# Engineering an antibody Fv against a DUF2188 domain-containing protein

The target was a DUF2188 domain-containing protein from Brevundimonas sp.

Target sequence: MITSGRHVISGLRGGWRVRMTGAHKATRVFPTREEAIAFARAETRREGGDLFIHNDDGTVDDVRTYERRVG

Starting heavy (HC) and light (LC) variable domains, each numbered sequentially: VH: EVQLQQSGTVLARPGTSVKMSCKASGYTFTNYPMHWVKQRPGQGLEWIGSIRPYNGKTNYKQKFKGKAKLTAVTSASTAYMEVNSLTNEDSAVYYCTRDDDLGVLEYWGQGTLVTVSA VL: DIQMTQTTSSLSASLGDRVTIGCRASQDLYGVLNWYQQKPDGAVRLLIYYRNNLQSGVPSRFSGSGSGTHFSLTISNLEQEDIGTYFCHQNMNSPLTFGSGTKLEIK

The two are predicted to dock like this:
Amino acid sequence: MITSGRHVISGLRGGWRVRMTGAHKATRVFPTREEAIAFARAETRREGGDLFIHNDDGTVDDVRTYERRVG
Amino acid sequence: EVQLQQSGTVLARPGTSVKMSCKASGYTFTNYPMHWVKQRPGQGLEWIGSIRPYNGKTNYKQKFKGKAKLTAVTSASTAYMEVNSLTNEDSAVYYCTRDDDLGVLEYWGQGTLVTVSA
Amino acid sequence: DIQMTQTTSSLSASLGDRVTIGCRASQDLYGVLNWYQQKPDGAVRLLIYYRNNLQSGVPSRFSGSGSGTHFSLTISNLEQEDIGTYFCHQNMNSPLTFGSGTKLEIK
């Protein structure tokens, strides 16, 4: 029963949020989508798991899976 | 505790409209999308659409565009769905359900039964 | 549109059994797949989200698995309260779609 994965979603008042699967509060907020993706990718690569990138309409746009880095 | 309390059973005539409500409590209403789901008797679940209460933005399944209208009144923490031009095919239970903003339908209302008959 | 197929429409099992309910998608979901339970009275609750994450308050005898286009919900040690209809659901693409449901009965 492993909760893993990070989500990049647009913010209600602008900006871009990174949240863990099942969490209701953002881990971090960024001015741009690219910055949010870069942060979420780096953390997901380190821990292993899935990165979910959401469309503006709330559906998932892109899913990337990373093996845990040793190291 | 998150709760979604839906309005009561509706008996409606063909050709009329029905507007049903979904009152939310236990969370900040404007922080999460609200979805609506249809279930005809003995059938499965069919997604109708969603609304973001913060700005009123809606998304609809194509067959429900023009048929269903989703609105929200933030001061009352209440989402509404109006279904127009009712026919027997609109007889169903309609659920509101709160999206956790990751597309997961996390909490569900108890459903509103709509029966359309002459 | 992504079609969700639950080929088993009803399933009968005994208390204490291990039950597996399948769901197939018409294209890869990348784990963007959720499971819901509808009780006989119509009440619906989330069980499993994003393939294998257990919702808070759901007993640990429920688990999810699968990848690509094939997914399963497993109930270990079946209890009387598990009677109901189980739906898979995808939120990978709009429109959101559900499987047709698998009704679980206790014999």

All structures and outcomes below came from comparing computed predictions, not from measurement.

## HC N31P with LC Y50L and N93G

LC Tyr50 lay against target His7, Thr21 and Phe52, while HC Asn31 grazed target Leu12 and LC Asn93 grazed target Thr59 and Val60. The predicted consequence of the three changes was greatly weakened binding. No reliable complex emerged to explain it, and the starting design remained the current lead.

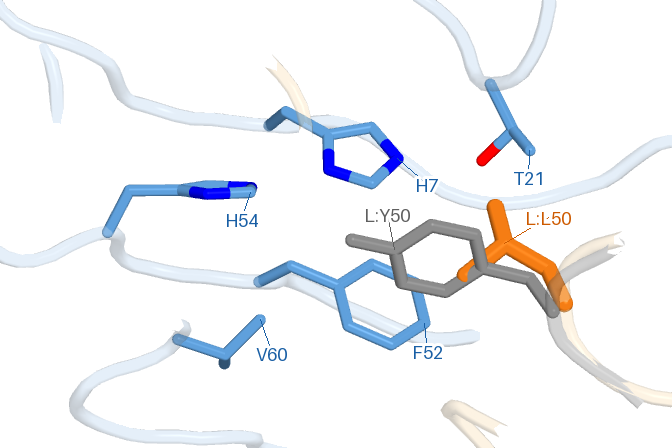
LC Y50L laid onto the earlier pose, with the old side chain gray, the new one orange and target His7, Thr21 and Phe52 blue. These views use one predicted model apiece and draw its polar contacts as dashes; a bond that most other predictions lack is treated as absent in the text.

## HC N31D

HC Asn31 made only glancing contact with target Leu12. With N31D in place, the target was predicted to be engaged better than by the current lead. The aspartate formed a salt bridge with target Arg13, which probably outweighed two hydrogen bonds lost elsewhere. The change was carried forward.

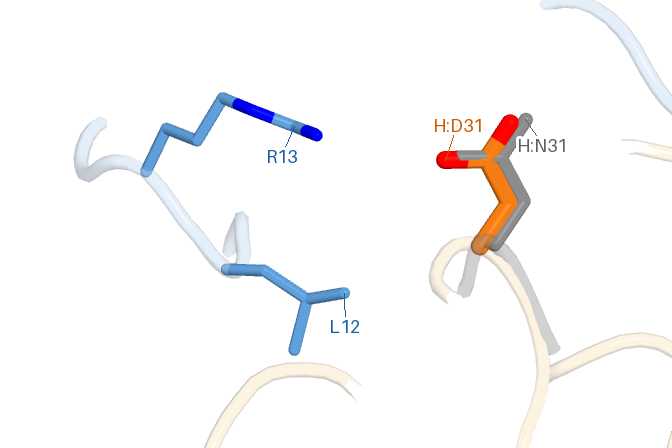
HC N31D beside target Leu12 and Arg13.

## HC D99Q

HC Asp99 had no consistent target contact. The D99Q variant was compared with the current lead, and its predicted binding was judged about equivalent. The glutamine only brushed target Asp57 and Gly58, and gains and losses among neighboring loop contacts may have canceled. The change was not kept.

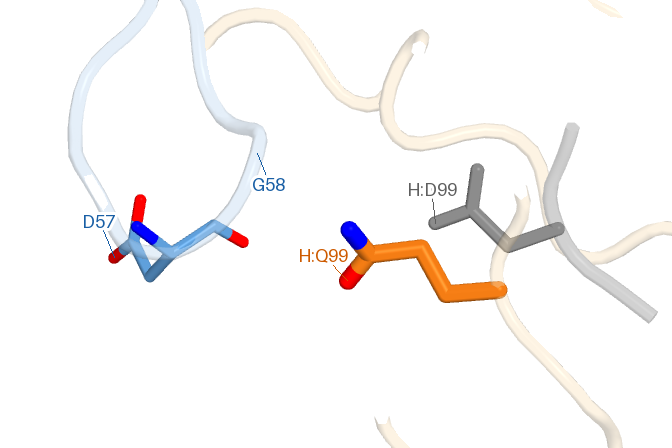
HC D99Q near target Asp57 and Gly58.

## LC Y30F and M92F

LC Tyr30 rested on target Val63, and LC Met92 met target Val60 through packing and a backbone hydrogen bond. Under Y30F and M92F, predicted affinity went down. Those contacts survived, and LC Phe92 also reached target Val63, so the contacts did not explain the decline.

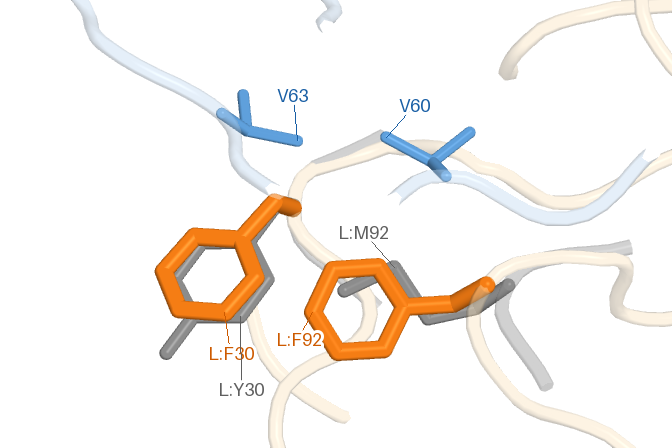
LC M92F and Y30F beside target Val60 and Val63.

## HC E106G with LC S94D

HC Glu106 hydrogen-bonded to target His24, and LC Ser94 skimmed target Asp57 and Thr59. Applied to this binder, the pair was predicted to be highly detrimental. The variant could not be placed confidently. A lost hydrogen bond or repulsion near target Asp57 might have contributed.

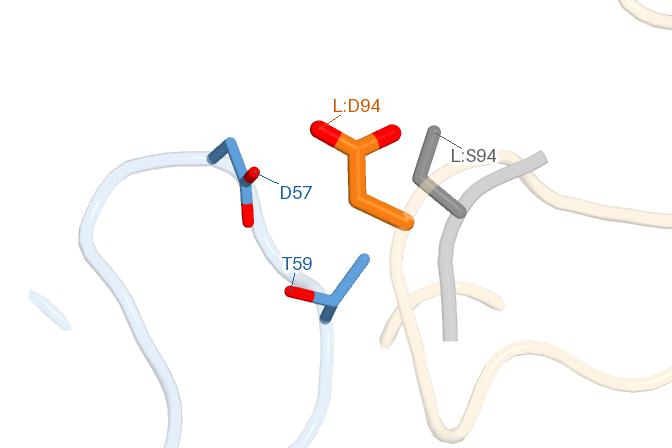
LC S94D near target Asp57 and Thr59.

## HC Y32W, Y54M and L102Q

HC Tyr32 contacted target His24, HC Tyr54 contacted target Leu12, and HC Leu102 sat among target His7, Ile9, Arg19 and His54. The computed consequence was weakened binding. HC Trp32 kept its contact, but HC Met54 made only marginal ones. HC Gln102 traded target Ile9 and His54 for hydrogen bonds to the target backbone at Met20 and Gly22. These bonds perhaps failed to repay the lost packing.

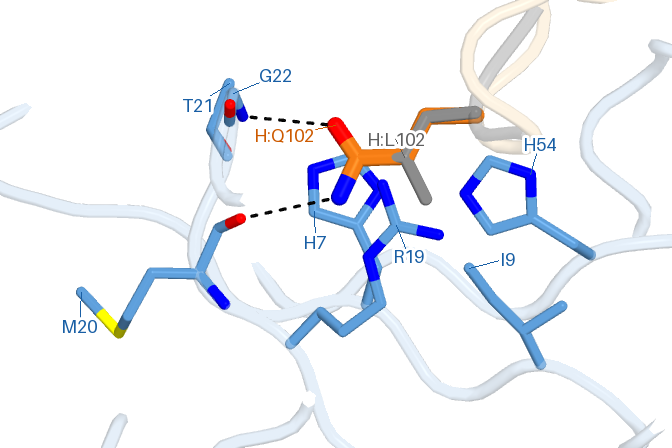
HC L102Q among target His7, Ile9, Arg19, Met20, Gly22 and His54.

## HC Y32H with LC N91D and L96H

HC Tyr32 leaned on target His24, LC Asn91 grazed target Thr59 and Val60, and LC Leu96 grazed the same threonine. With these changes in place, modeled engagement was worse than in the current lead. LC Asp91 and His96 gained hydrogen bonds to the target backbone. However, HC positions 32 and 106 lost their interactions with target His24, which may have cost more.

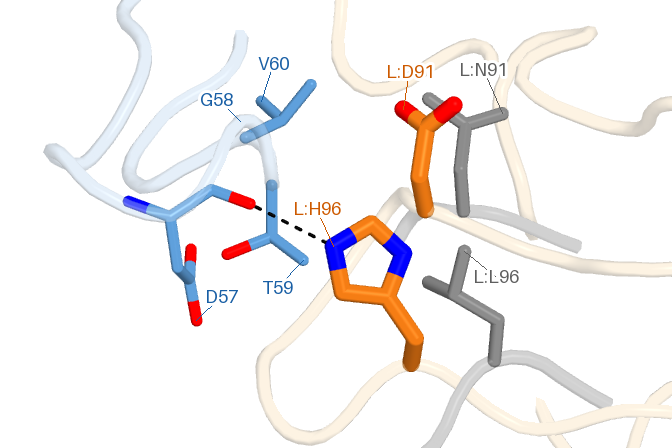
LC N91D and L96H beside target Asp57, Thr59 and Val60.

## LC Y50Q and N91L

LC Tyr50 covered target His7, Thr21 and Phe52, whereas LC Asn91 scarcely reached target Thr59 and Val60. Against the current lead, this variant's predicted binding was judged far worse. No dependable pose was found. Loss of aromatic packing was a plausible cause, although neither change was isolated.

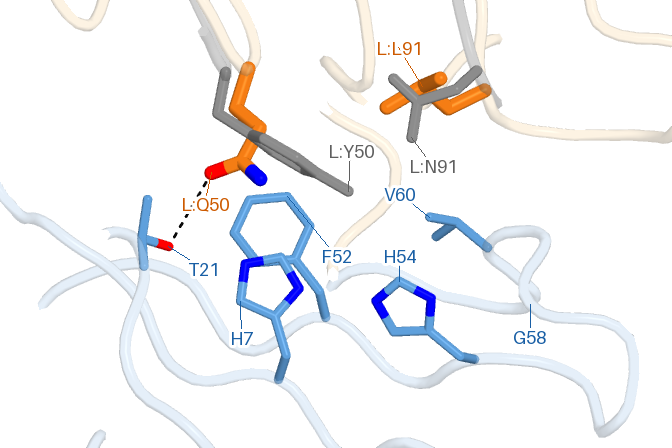
LC Y50Q and N91L near target His7, Thr21, Phe52 and Val60.

## HC Y32T and Y54E

HC Tyr32 and Tyr54 lay against target His24 and Leu12, respectively. Under Y32T and Y54E, computed affinity fell sharply. HC Thr32 made no lasting contact, HC Glu54 hardly met target Leu12, and HC Glu106 lost its hydrogen bond to target His24. Smaller, polar side chains probably could not replace the two broad rings.

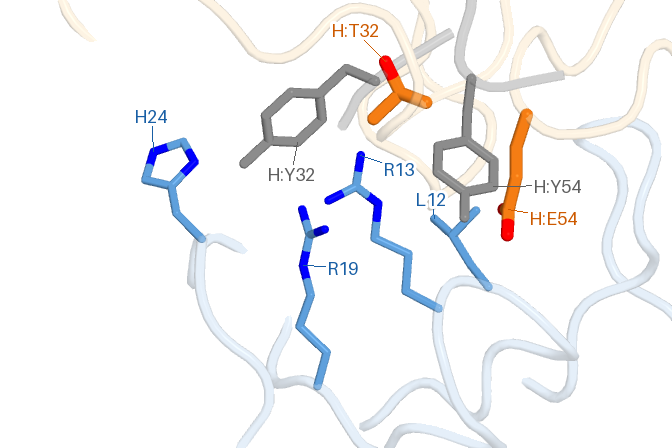
HC Y54E and Y32T near target Leu12, Arg13 and His24.

## HC P33W with LC N52S and M92Y

HC Pro33 had no stable contact, LC Asn52 brushed target Met1 and Ile2, and LC Met92 held target Val60. Together, the changes were predicted to benefit binding. HC Trp33 hydrogen-bonded to the backbone of target Asp56 and packed against target Asp57, while HC Arg52 gained a salt bridge to target Asp56. LC Tyr92 preserved the methionine's contacts, and LC Ser52 had no steady partner. A firmer hold on the acidic loop was the likely reason, and all three changes were carried forward.

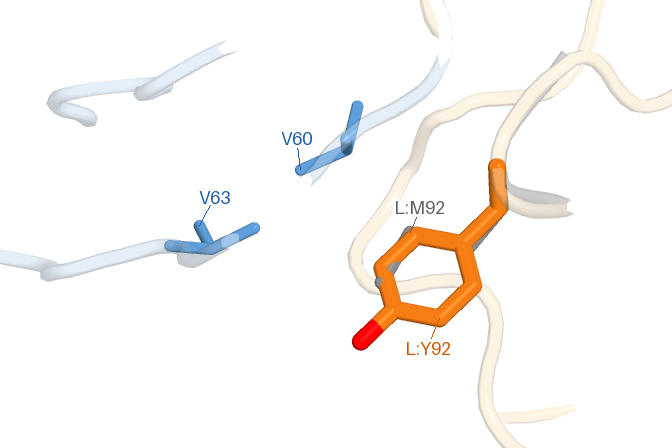
LC M92Y beside target Val60 and Val63.

## HC W33Y with LC Y50F

HC Trp33 engaged target Asp56 and Asp57, and LC Tyr50 contacted target His7 and Phe52. With both replaced, predicted engagement was far worse than in the current lead. LC Phe50 retained its packing, but HC Tyr33 only skimmed target Ser10 and Asp56. HC Arg52 and Lys57 lost their salt bridges to that aspartate, suggesting a loosened hold on the acidic loop.

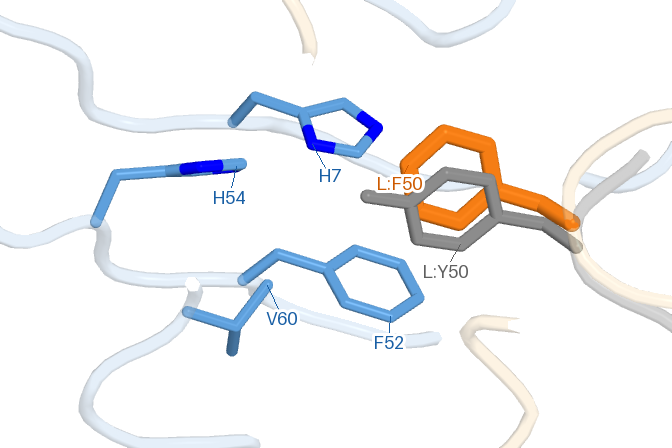
LC Y50F beside target His7 and Phe52.

## HC T30H with LC Y50E

HC Thr30 lightly touched target Leu12, and LC Tyr50 rested on target His7 and Phe52. Compared with the current lead, the variant's computed binding was judged much worse. It yielded no trustworthy pose. Placing a charge where a ring had packed may have been costly, though the histidine's part was unknown.

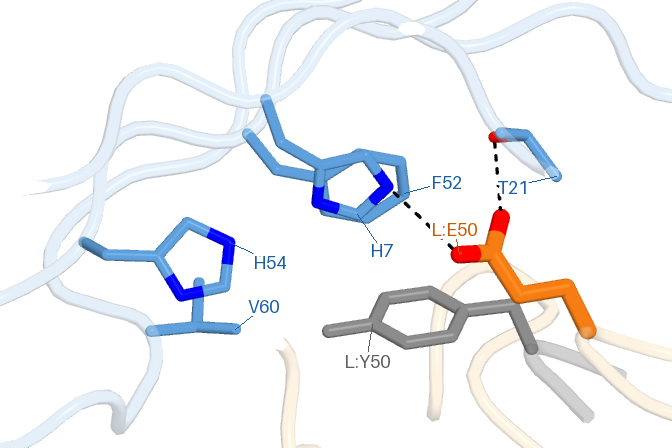
LC Y50E near target His7, Thr21 and Phe52.

## HC D31L

In the current lead, HC Asp31 lay against target Leu12. Under D31L, predicted affinity dropped steeply. Leucine kept that contact, but the salt bridge from HC Arg52 to target Asp56 disappeared. Since aspartate had also outperformed asparagine, negative charge near target Arg13 seemed more useful than hydrophobic surface.

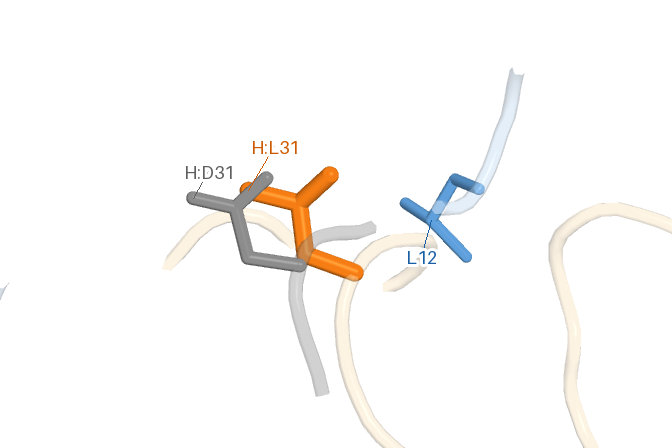
HC D31L beside target Leu12.

## HC D31Y and D100G

HC Asp31 contacted target Leu12, and the backbone of HC Asp100 hydrogen-bonded to target Arg19. Applied together, the changes were predicted to be detrimental. HC Tyr31 still met target Leu12, but HC Arg52 and Tyr54 no longer packed there, and HC Gly100 had no steady contact. Lost charge or a more flexible loop could have been responsible.

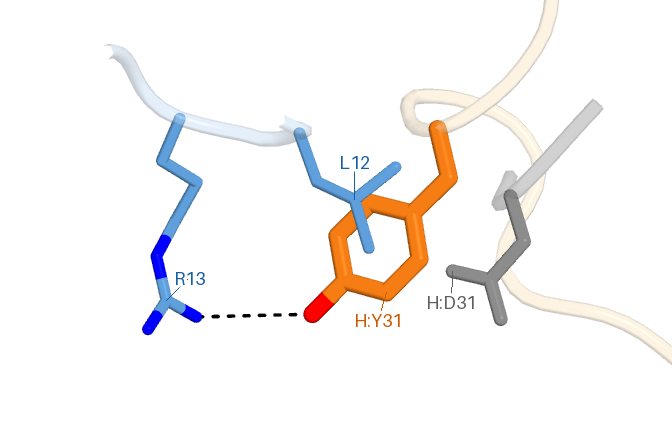
HC D31Y beside target Leu12 and Arg13.

## HC W33F and D101N with LC R51E

HC Trp33 held target Asp56 and Asp57, HC Asp101 touched target Ile9 and paired with target Arg17 and Arg19, and LC Arg51 grazed target Asp50. The predicted consequence was severely weakened binding. HC Phe33 still packed but lacked the indole's hydrogen-bond donor, HC Asn101 could not form salt bridges, and LC Glu51 had no stable partner. These polar losses probably added up.

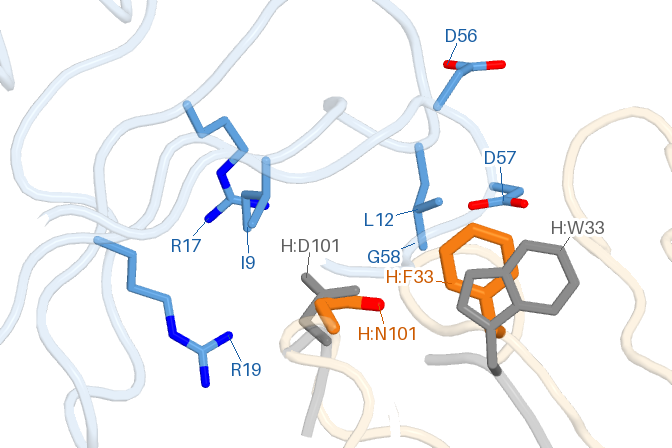
HC W33F and D101N near target Arg17, Arg19, Asp56 and Asp57.

## HC D99Q with LC N53Y

HC Asp99 still lacked a steady partner, and LC Asn53 hydrogen-bonded to target Ser4. With both changes in place, modeled engagement was better than in the current lead. HC Gln99 hydrogen-bonded to the backbone of target Asp57, and LC Tyr53 spread over target Ile2, Thr21 and Gly22. D99Q alone had been neutral in an earlier lead, so the gain might have come from the tyrosine, the glutamine's new surroundings, or both. The pair was carried forward.

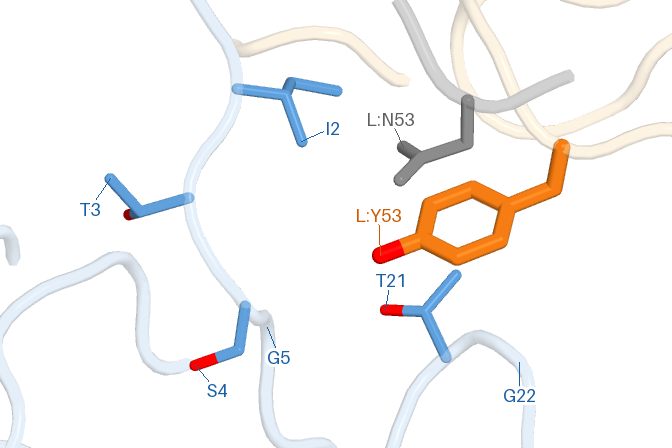
LC N53Y near target Ile2, Ser4, Thr21 and Gly22.

## HC L102R with LC Y30N and Y50F

HC Leu102 contacted target His7, Arg19 and Thr21; LC Tyr30 met target Val63; and LC Tyr50 covered target His7, Thr21 and Phe52. Set against the current lead, predicted binding was judged far worse. The pose shifted, with HC Arg102 on target His7 and Phe52, LC Phe50 on target Val63, and LC Asn30 hydrogen-bonded to target Asp61 and Asp62. Several bonds to target Asp56 and Asp57 broke, probably outweighing the new contacts.

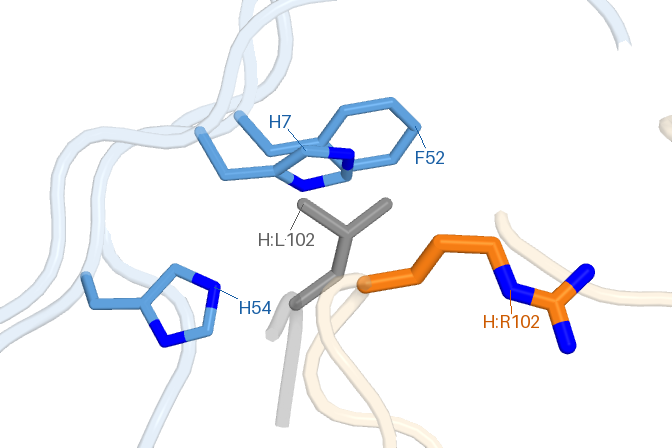
HC L102R near target His7, Phe52 and His54, with the old binder laid onto the new pose.

## HC L102A

HC Leu102 nestled against target His7, Arg19 and Thr21. Under L102A, predicted affinity fell greatly. Alanine reached only target His7, suggesting that this site needed the larger side chain to fill it.

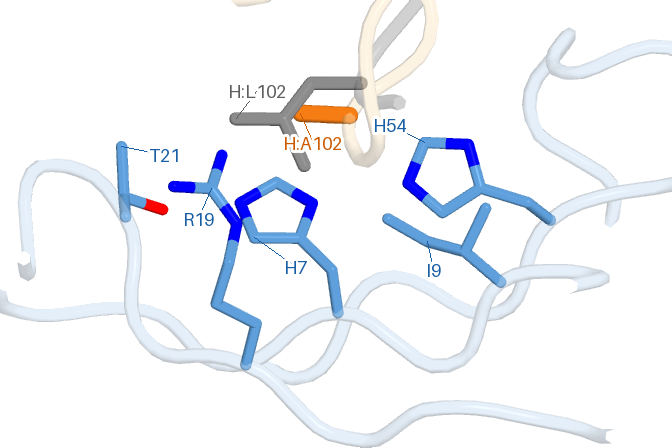
HC L102A among target His7, Arg19 and Thr21.

## The final design and the target's preferences

The best design combined HC N31D, P33W and D99Q with LC N52S, N53Y and M92Y. It was predicted to bind far better than the starting design, through a confidently modeled interface.

Final sequences: VH: EVQLQQSGTVLARPGTSVKMSCKASGYTFTDYWMHWVKQRPGQGLEWIGSIRPYNGKTNYKQKFKGKAKLTAVTSASTAYMEVNSLTNEDSAVYYCTRQDDLGVLEYWGQGTLVTVSA VL: DIQMTQTTSSLSASLGDRVTIGCRASQDLYGVLNWYQQKPDGAVRLLIYYRSYLQSGVPSRFSGSGSGTHFSLTISNLEQEDIGTYFCHQNYNSPLTFGSGTKLEIK

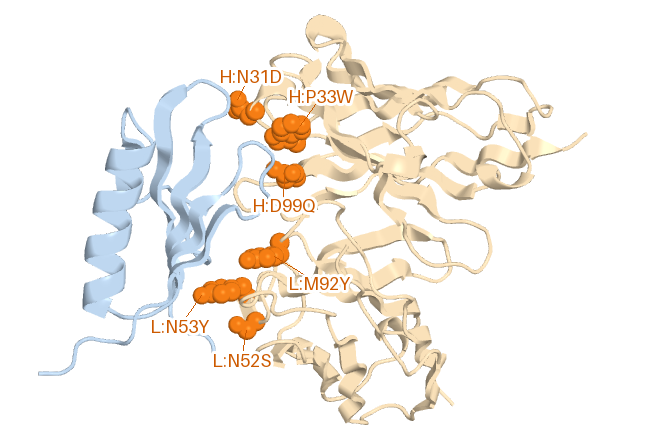
The final complex, with the target pale blue, the binder pale orange and side chains that differ from the start as orange spheres.

The predictions favored matching each charged patch on the target. Aspartates at HC 31 and 101 suited target Arg13 and the Arg17/Arg19 pair, respectively. The target's acidic Asp56/Asp57 loop was met by basic HC Arg52 and Lys57, with HC Trp33 and Gln99 hydrogen-bonding to its backbone.

They also favored substantial packing: leucine at HC 102 by target His7, and tyrosines at HC 54 and LC 30, 50, 53 and 92, with LC Val32 against target Phe52 and Val60. Single changes directly supported only HC Asp31 and Leu102; the other preferences rested on combined changes or modeled contacts.

The predictions argued against shrinking HC Leu102, removing the charges at HC 31 or 101, and replacing HC Trp33 or LC Tyr50, even with another aromatic residue. New hydrogen bonds were generally a poor trade when established packing was lost with them.